# Designing a minibinder against CheW

How can a small helical protein cover a surface where nonpolar side chains lie among glutamates and other polar groups? Burying nonpolar surface is generally favorable, but a polar group stripped of water needs a new partner. The target posing this problem is the chemotaxis protein CheW from Paenibacillus, and the binder has 67 residues.

Target sequence: MDTLQGEQFIELSVGSETCALRIKDIHEIIKMQGVTDIPFSKPTVKGVINLRGRIIPVMSLRNLLGMPDESYTKTSRIIIICRHEELIGLIVDKVNHITAYEEIHSPLSAAYEESSHGVFLGIASRGEQLIGILELEGLLGN

Starting binder: MNFPSKEDKKAYLDALVRIAREAAKIPGFTLEDLLETYAEEGIKTSPKDISFLRLMFRATVHILKNQ

In silico complex, binder last:
Amino acid sequence: MDTLQGEQFIELSVGSETCALRIKDIHEIIKMQGVTDIPFSKPTVKGVINLRGRIIPVMSLRNLLGMPDESYTKTSRIIIICRHEELIGLIVDKVNHITAYEEIHSPLSAAYEESSHGVFLGIASRGEQLIGILELEGLLGN
Amino acid sequence: MNFPSKEDKKAYLDALVRIAREAAKIPGFTLEDLLETYAEEGIKTSPKDISFLRLMFRATVHILKNQ
């Protein structure tokens, strides 16, 4: 029995690629808004936003996945996730839809050489298409 | 891809990930090199998998580089 079975996911776009996030990790999804730059921040940190009085760091999902940035468009979104009881914004190119997957494969730790974190928490199938479910701990670091 | 069993699908996906992670450790190794490696290992990939494979490999390279 796969621990991800029966969960809902948000499919999203980063460039021309499709991946997914667990809905239970998502606090909310908002339209792009001005991001206040932070001097000397890591390249993946774009700055901060003010979400109803809370200062939230915003990161580029493109950069976390090793992709170059692009200008934001009308489909760009900030996905607010909750991690370790803190909120972090992830800029994505588009939020596609909410879905469940009939079959999800969770990679074995041996496939990741005993490293605790990899790229994917699971690999889903939609027909013959493979969709990576992102592992936020691996991508965001500790 | 259709698989005879869940065990076969698991083995296939584990192999895709394992080989990509080893390839990502090699400086200058490209996605094209990875696809060729899969073929040489007898692992068939579909054109429908290319988006997933590209994302996986690129992200794996990035994560390993920044460890």
């Amino acid at each position: 029995m796969d621990t991800l079975q029966g969960e809902q996911f948000i499919e999203l776009s980063v460039g021309s690629e499709t991946c997914a996030l667990r809905i239970k990790d998502i606090h909310e999804i908002i339209k792009m808004q001005g991001v206040t730059d932070i001097p000397f921040s890591k390249p993946t940190v774009k700055g901060v936003i003010n979400l109803r009085g809370r200062i939230i760091p915003v990161m580029s999902l493109r950069n976390l996945l090793g992709m170059p940035d692009e200008s934001y468009t009308k489909t760009s979104r900030i996905i607010i996730i909750c991690r370790h009881e803190e909120l972090i914004g992830l800029i994505v190119d588009k939020v596609n839809h909410i879905t469940a997957y009939e079959e999800i494969h969770s990679p074995l730790s041996a496939a990741y050489e005993e490293s605790s974190h990899g790229v994917f928490l699971g690999i889903a199938s939609r027909g013959e298409q493979l969709i990576g479910i992102l592992e936020l701990e691996g991508l965001l670091g500790n | 891809m259709n698989f005879p069993s869940k065990e076969d699908k698991k083995a296939y996906l584990d192999a895709l990930v394992r080989i990509a992670r080893e390839a990502a450790k090699i400086p200058g190794f490209t996605l094209e090199d990875l696809l060729e490696t899969y073929a040489e290992e007898g692992i068939k990939t579909s054109p429908k998998d290319i988006s997933f494979l590209r994302l996986m490999f690129r992200a794996t390279v990035h994560i390993l580089k920044n460890q």

All structures and outcomes here come from computation, and none has been checked by experiment. Each design edits the current lead, initially the starting binder, and is compared with it. Edits carry forward only when they improve on that lead.

## Design 1

What happens when K9→Y in helix 1 is paired with L55→K in helix 3?

Prediction: The modelled interface deteriorates sharply. In the lead, K9 forms a salt bridge with target E103, and L55 rests against target E17, C19, L65 and F120. The variant cannot be placed reliably. Losing the bridge or burying a charge could each be responsible.

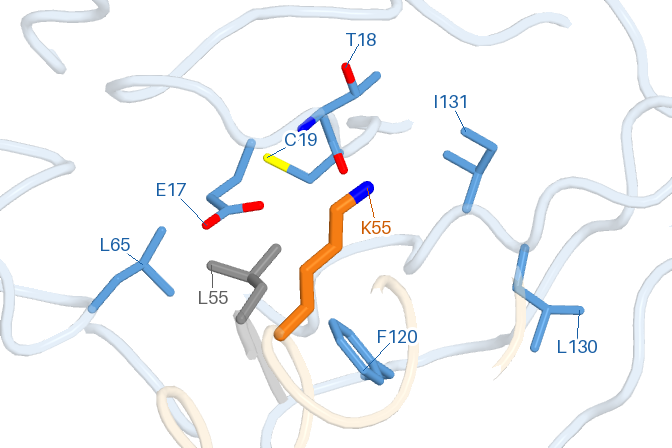
L55→K is overlaid on the lead's pose, with the old side chain gray, the new one orange and target residues, including C19, L65 and F120, blue. Only one of the repeated predictions is pictured each time, with dashes for its possible hydrogen bonds; a bond that most other predictions lack is treated as absent in the text.

## Design 2

How does M1→Y, at the binder's N-terminus, fare?

Prediction: It scores below the current lead. Methionine only grazes target E128, and tyrosine finds no lasting partner. Binder L13 and V17 lose contact with target I123 and Y112, respectively, for no evident reason.

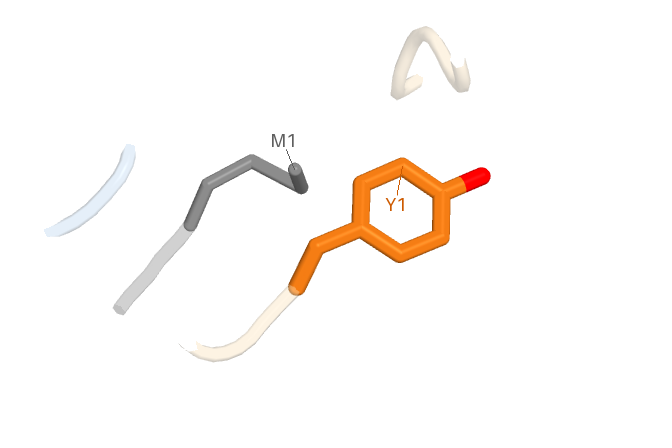
M1→Y has no target residue close enough to be drawn.

## Design 3

What follows from L16→N in helix 1?

Prediction: Predicted affinity decreases greatly. L16 has no persistent target contact, yet the variant lacks a dependable pose. Leucine may support the binder's own fold, where polar asparagine, a poor helix former, would fit badly.

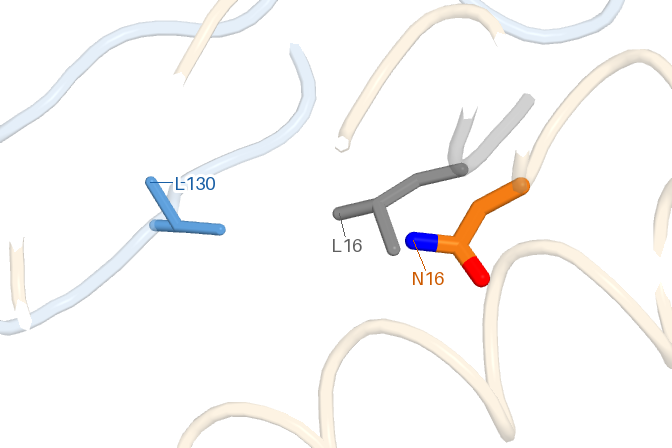
L16→N is shown with target L130.

## Design 4

What do L13→M and V17→L do together in helix 1?

Prediction: The pair is computed to be unfavorable. M13 keeps leucine's contacts with target H105, I123 and L130, while position 17 trades target A111 and Y112 for P107 and I123. That shift may fit less well, but neither edit is tested alone.

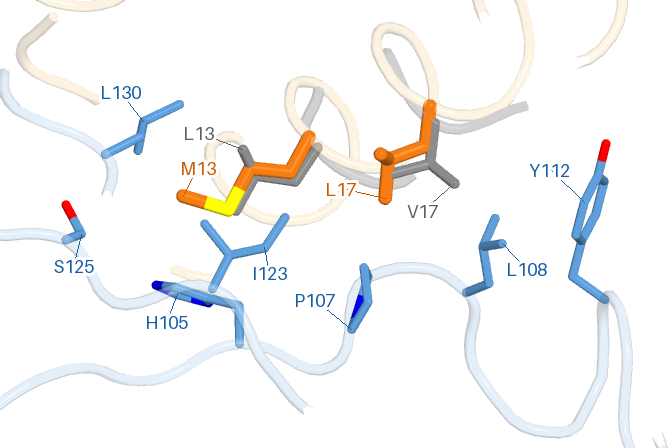
L13→M and V17→L appear with target H105, P107, Y112, I123 and L130.

## Design 5

How does the interface respond to S51→D and M56→I in helix 3?

Prediction: The modelled interface deteriorates. Beforehand, S51 hydrogen-bonds to target E17 and M56 lies against target F120; afterward, the pose is uncertain. Aspartate may repel the glutamate, and branched isoleucine may fit poorly.

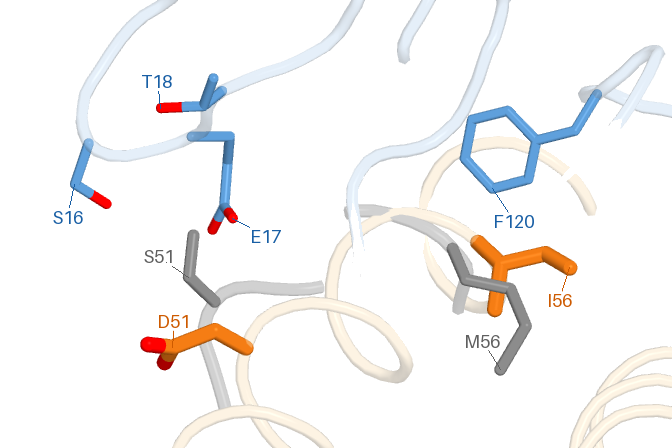
S51→D and M56→I are drawn with target E17 and F120.

## Design 6

What is the effect of L13→A?

Prediction: It is predicted to be damaging. Alanine still touches target I123 but gives up H105 and L130, suggesting that leucine's bulk fills useful space. Binder K9 also loses its hydrogen bond to target S125.

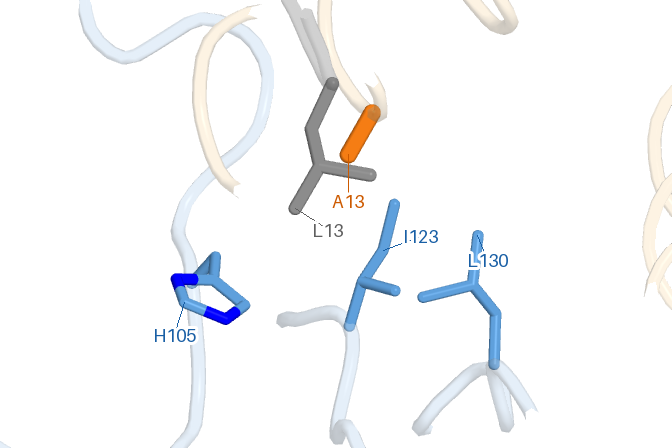
L13→A is shown beside target H105, I123 and L130.

## Design 7

Where does L55→M leave the binder?

Prediction: Predicted affinity is essentially unchanged. Methionine retains contact with target E17, C19 and F120, though not L65. Another nonpolar side chain of similar size apparently serves about as well.

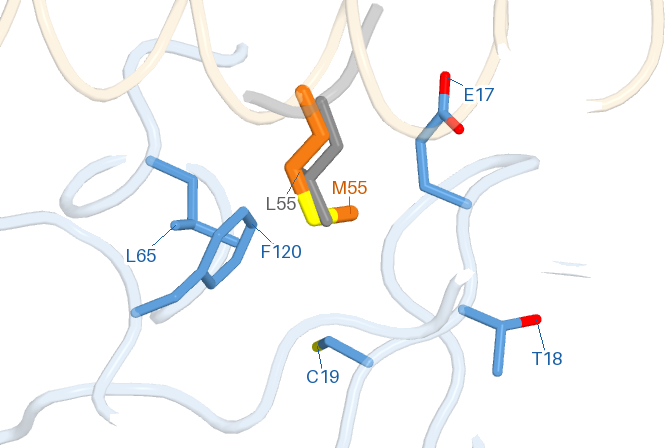
L55→M appears among target E17, C19, L65 and F120.

## Design 8

What comes of combining L13→D with F52→I in helix 3?

Prediction: The design scores far below the current lead. Both original residues meet target I123 and L130, and F52 also reaches target F120. No trustworthy pose emerges. A carboxylate on this nonpolar patch and the missing ring are both plausible causes.

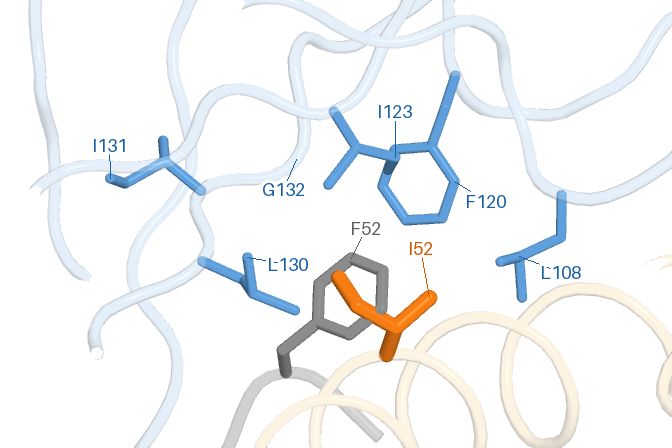
F52→I is drawn with target F120, I123 and L130.

## Design 9

How does R21→Q in helix 1 compare?

Prediction: It is predicted to be tolerated, without gain. Glutamine stays against target Y112 but drops the hydrogen bond to target S115, so that bond and arginine's charge seem dispensable.

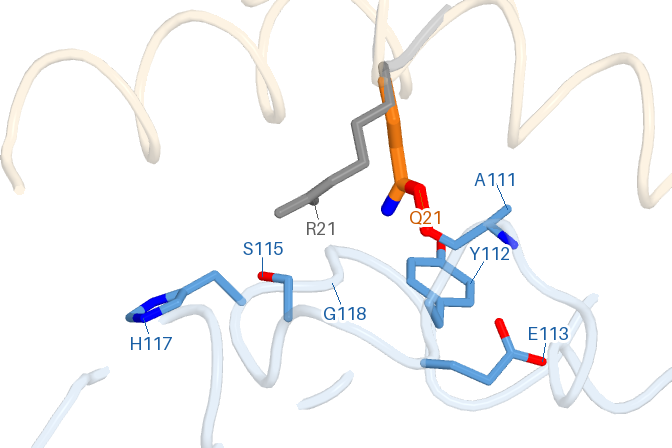
R21→Q is shown near target Y112 and S115.

## Design 10

What does the charge reversal K9→E do?

Prediction: Predicted affinity decreases. The salt bridge from position 9 to target E103 disappears, and glutamate hydrogen-bonds to target H105 and S125. Binder K6 now pairs with E103, apparently without making up for the reversal.

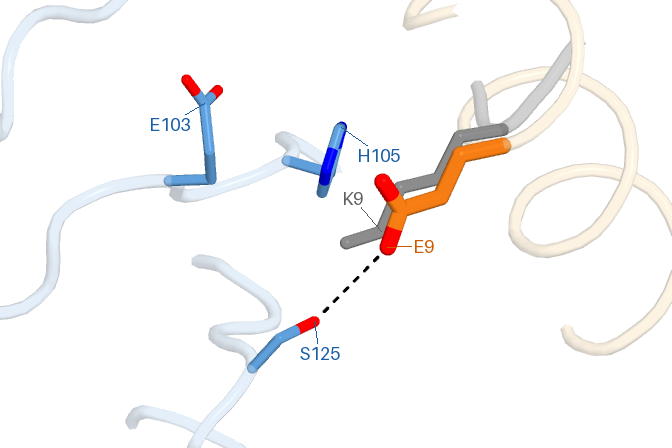
K9→E appears with target E103, H105 and S125.

## Design 11

What happens with M1→G?

Prediction: The design scores about level with the current lead. Glycine makes no sustained target contact, so methionine's brush with target E128 seems unimportant. Binder V17 again loses target Y112, suggesting that this loss alone does not explain design 2.

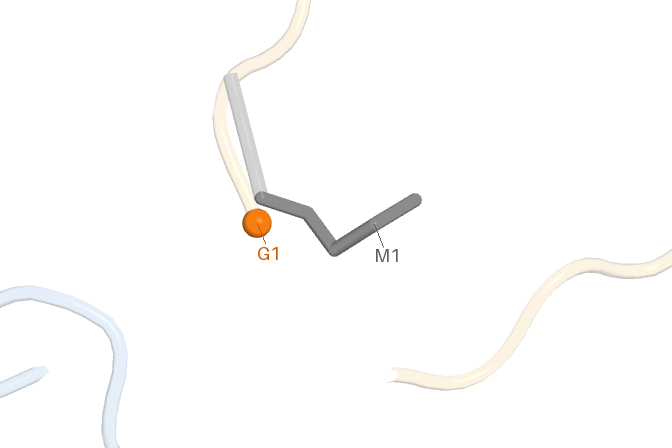
M1→G is shown with no target residue within drawing range.

## Design 12

Does K10→F in helix 1 change the picture?

Prediction: It is computed to be roughly neutral. Phenylalanine leans on target H105 as lysine does, and the ring finds no additional partner.

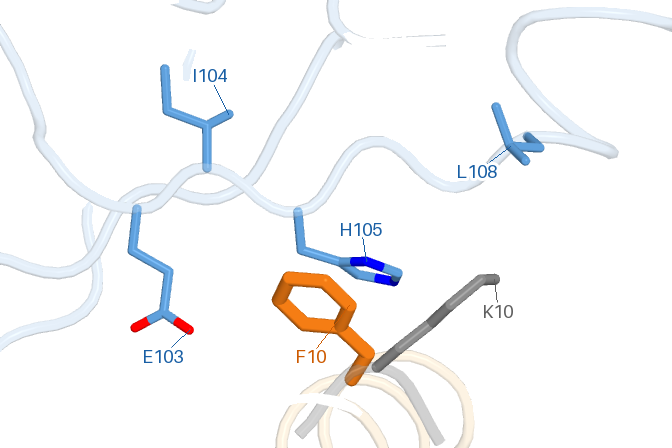
K10→F is drawn near target E103, H105 and L108.

## Design 13

What results from V17→P with E22→K, both in helix 1?

Prediction: The pair is predicted to be severely damaging. In the lead, V17 touches target A111 and Y112, while E22 has no regular partner on CheW. The variant has no reliable placement. Proline could disrupt the helix, though the charge reversal may also contribute.

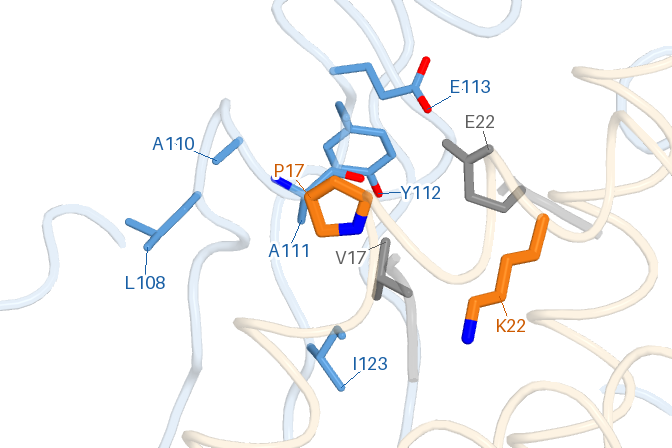
V17→P and E22→K are overlaid on the lead's pose, with target A111, Y112 and I123.

## Design 14

How does R21→Y fare alongside D33→E in helix 2?

Prediction: The modelled interface improves, and this design becomes the current lead. Y21 lies against target Y112 and S115, replacing arginine's hydrogen bond with packing. Position 33 makes no stable target contact before or after. The broad ring may help, but the two edits are not separated.

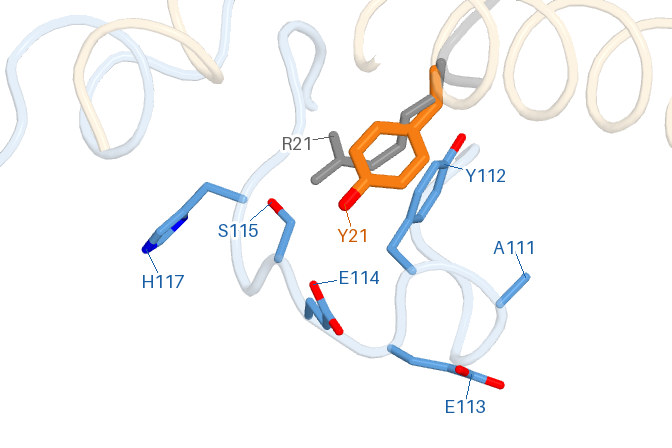
R21→Y appears beside target A111, Y112 and S115.

## Design 15

What does D49→V in helix 3 do?

Prediction: Predicted affinity increases, and V49 joins Y21 and E33 in the current lead. Aspartate only skims target E128 and L130, whereas valine settles against L130. Removing a negative charge near E128 and covering leucine probably outweigh the lost salt bridge between binder K48 and target E128.

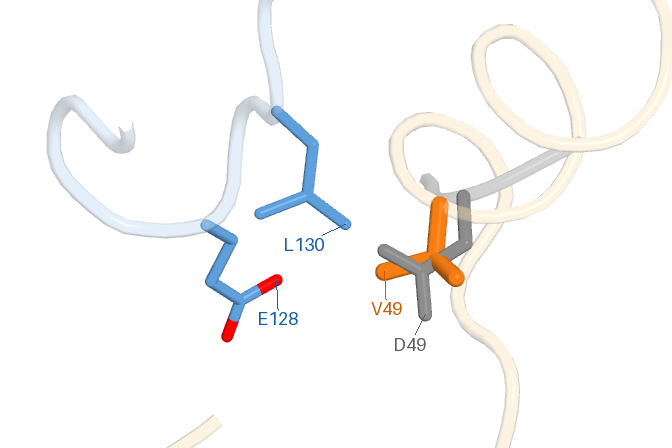
D49→V is shown with target E128 and L130.

## Design 16

What follows from M56→F and I63→Y in helix 3?

Prediction: The design scores above the current lead, so both edits carry forward. F56 keeps methionine's contact with target F120. Where isoleucine scarcely reaches CheW, Y63 hydrogen-bonds to target S115 and the H117 backbone, and covers G118, V119 and G138. Binder A59 gains contact with F120 as F52 and L55 lose it. Tyrosine's ring and hydroxyl seem suited to this loop, although either edit could supply the gain.

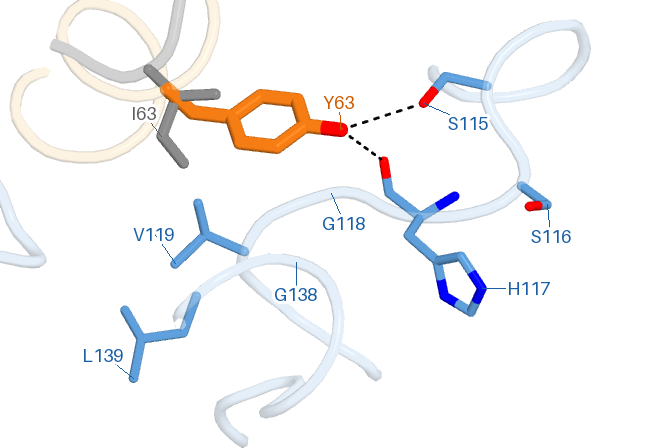
I63→Y is drawn with target S115, H117, G118, V119 and G138.

## Design 17

What is the effect of V49→F?

Prediction: It is computed to be unfavorable, so valine stays. Phenylalanine keeps target L130 and adds E128, but binder F52 loses target I131. The larger ring may displace neighboring packing.

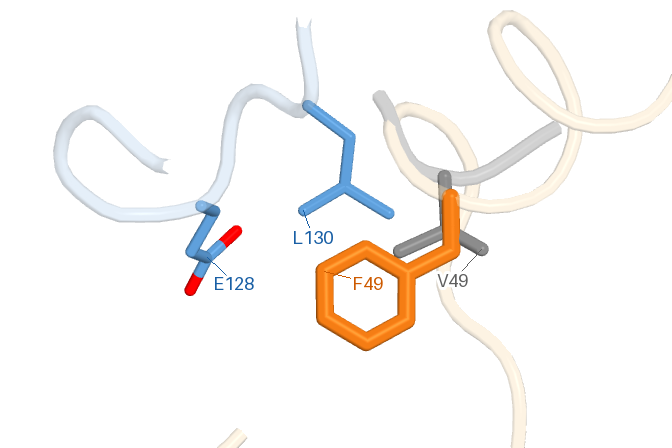
V49→F appears beside target E128 and L130.

## What CheW wants from a binder

Design 16 is the best overall and, in the predictions, scores far above the start. It carries R21→Y, D33→E, D49→V, M56→F and I63→Y.

Final binder: MNFPSKEDKKAYLDALVRIAYEAAKIPGFTLEELLETYAEEGIKTSPKVISFLRLFFRATVHYLKNQ

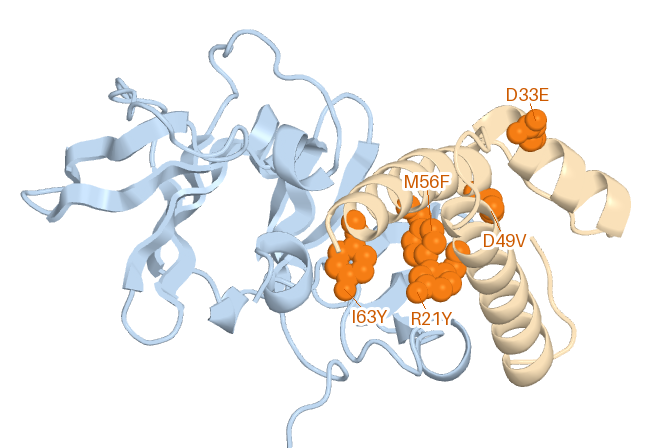
The final complex shows the target in pale blue and the binder in pale orange, with side chains that differ from the start as orange spheres.

The predictions favor a nonpolar center built from helices 1 and 3. Binder L13, V49 and F52 gather around target L130, while F56 and A59 cover target F120. Size matters: leucine is preferred to alanine at 13, valine to aspartate or phenylalanine at 49, and leucine or methionine serves at 55.

Around this center, the favored design pairs binder K9 with target E103, and binder S51 and R54 with target E17. Tyrosines at 21 and 63 meet the target stretch from A111 to V119, though each is tested only with a companion edit. Positions 10 and 21 tolerate some variation.

The predictions argue against a negative charge at 9, tyrosine at 1 and asparagine at 16. Less directly, because the evidence comes from paired edits, they also discourage charges at 13 or 55, aspartate at 51 and proline within helix 1.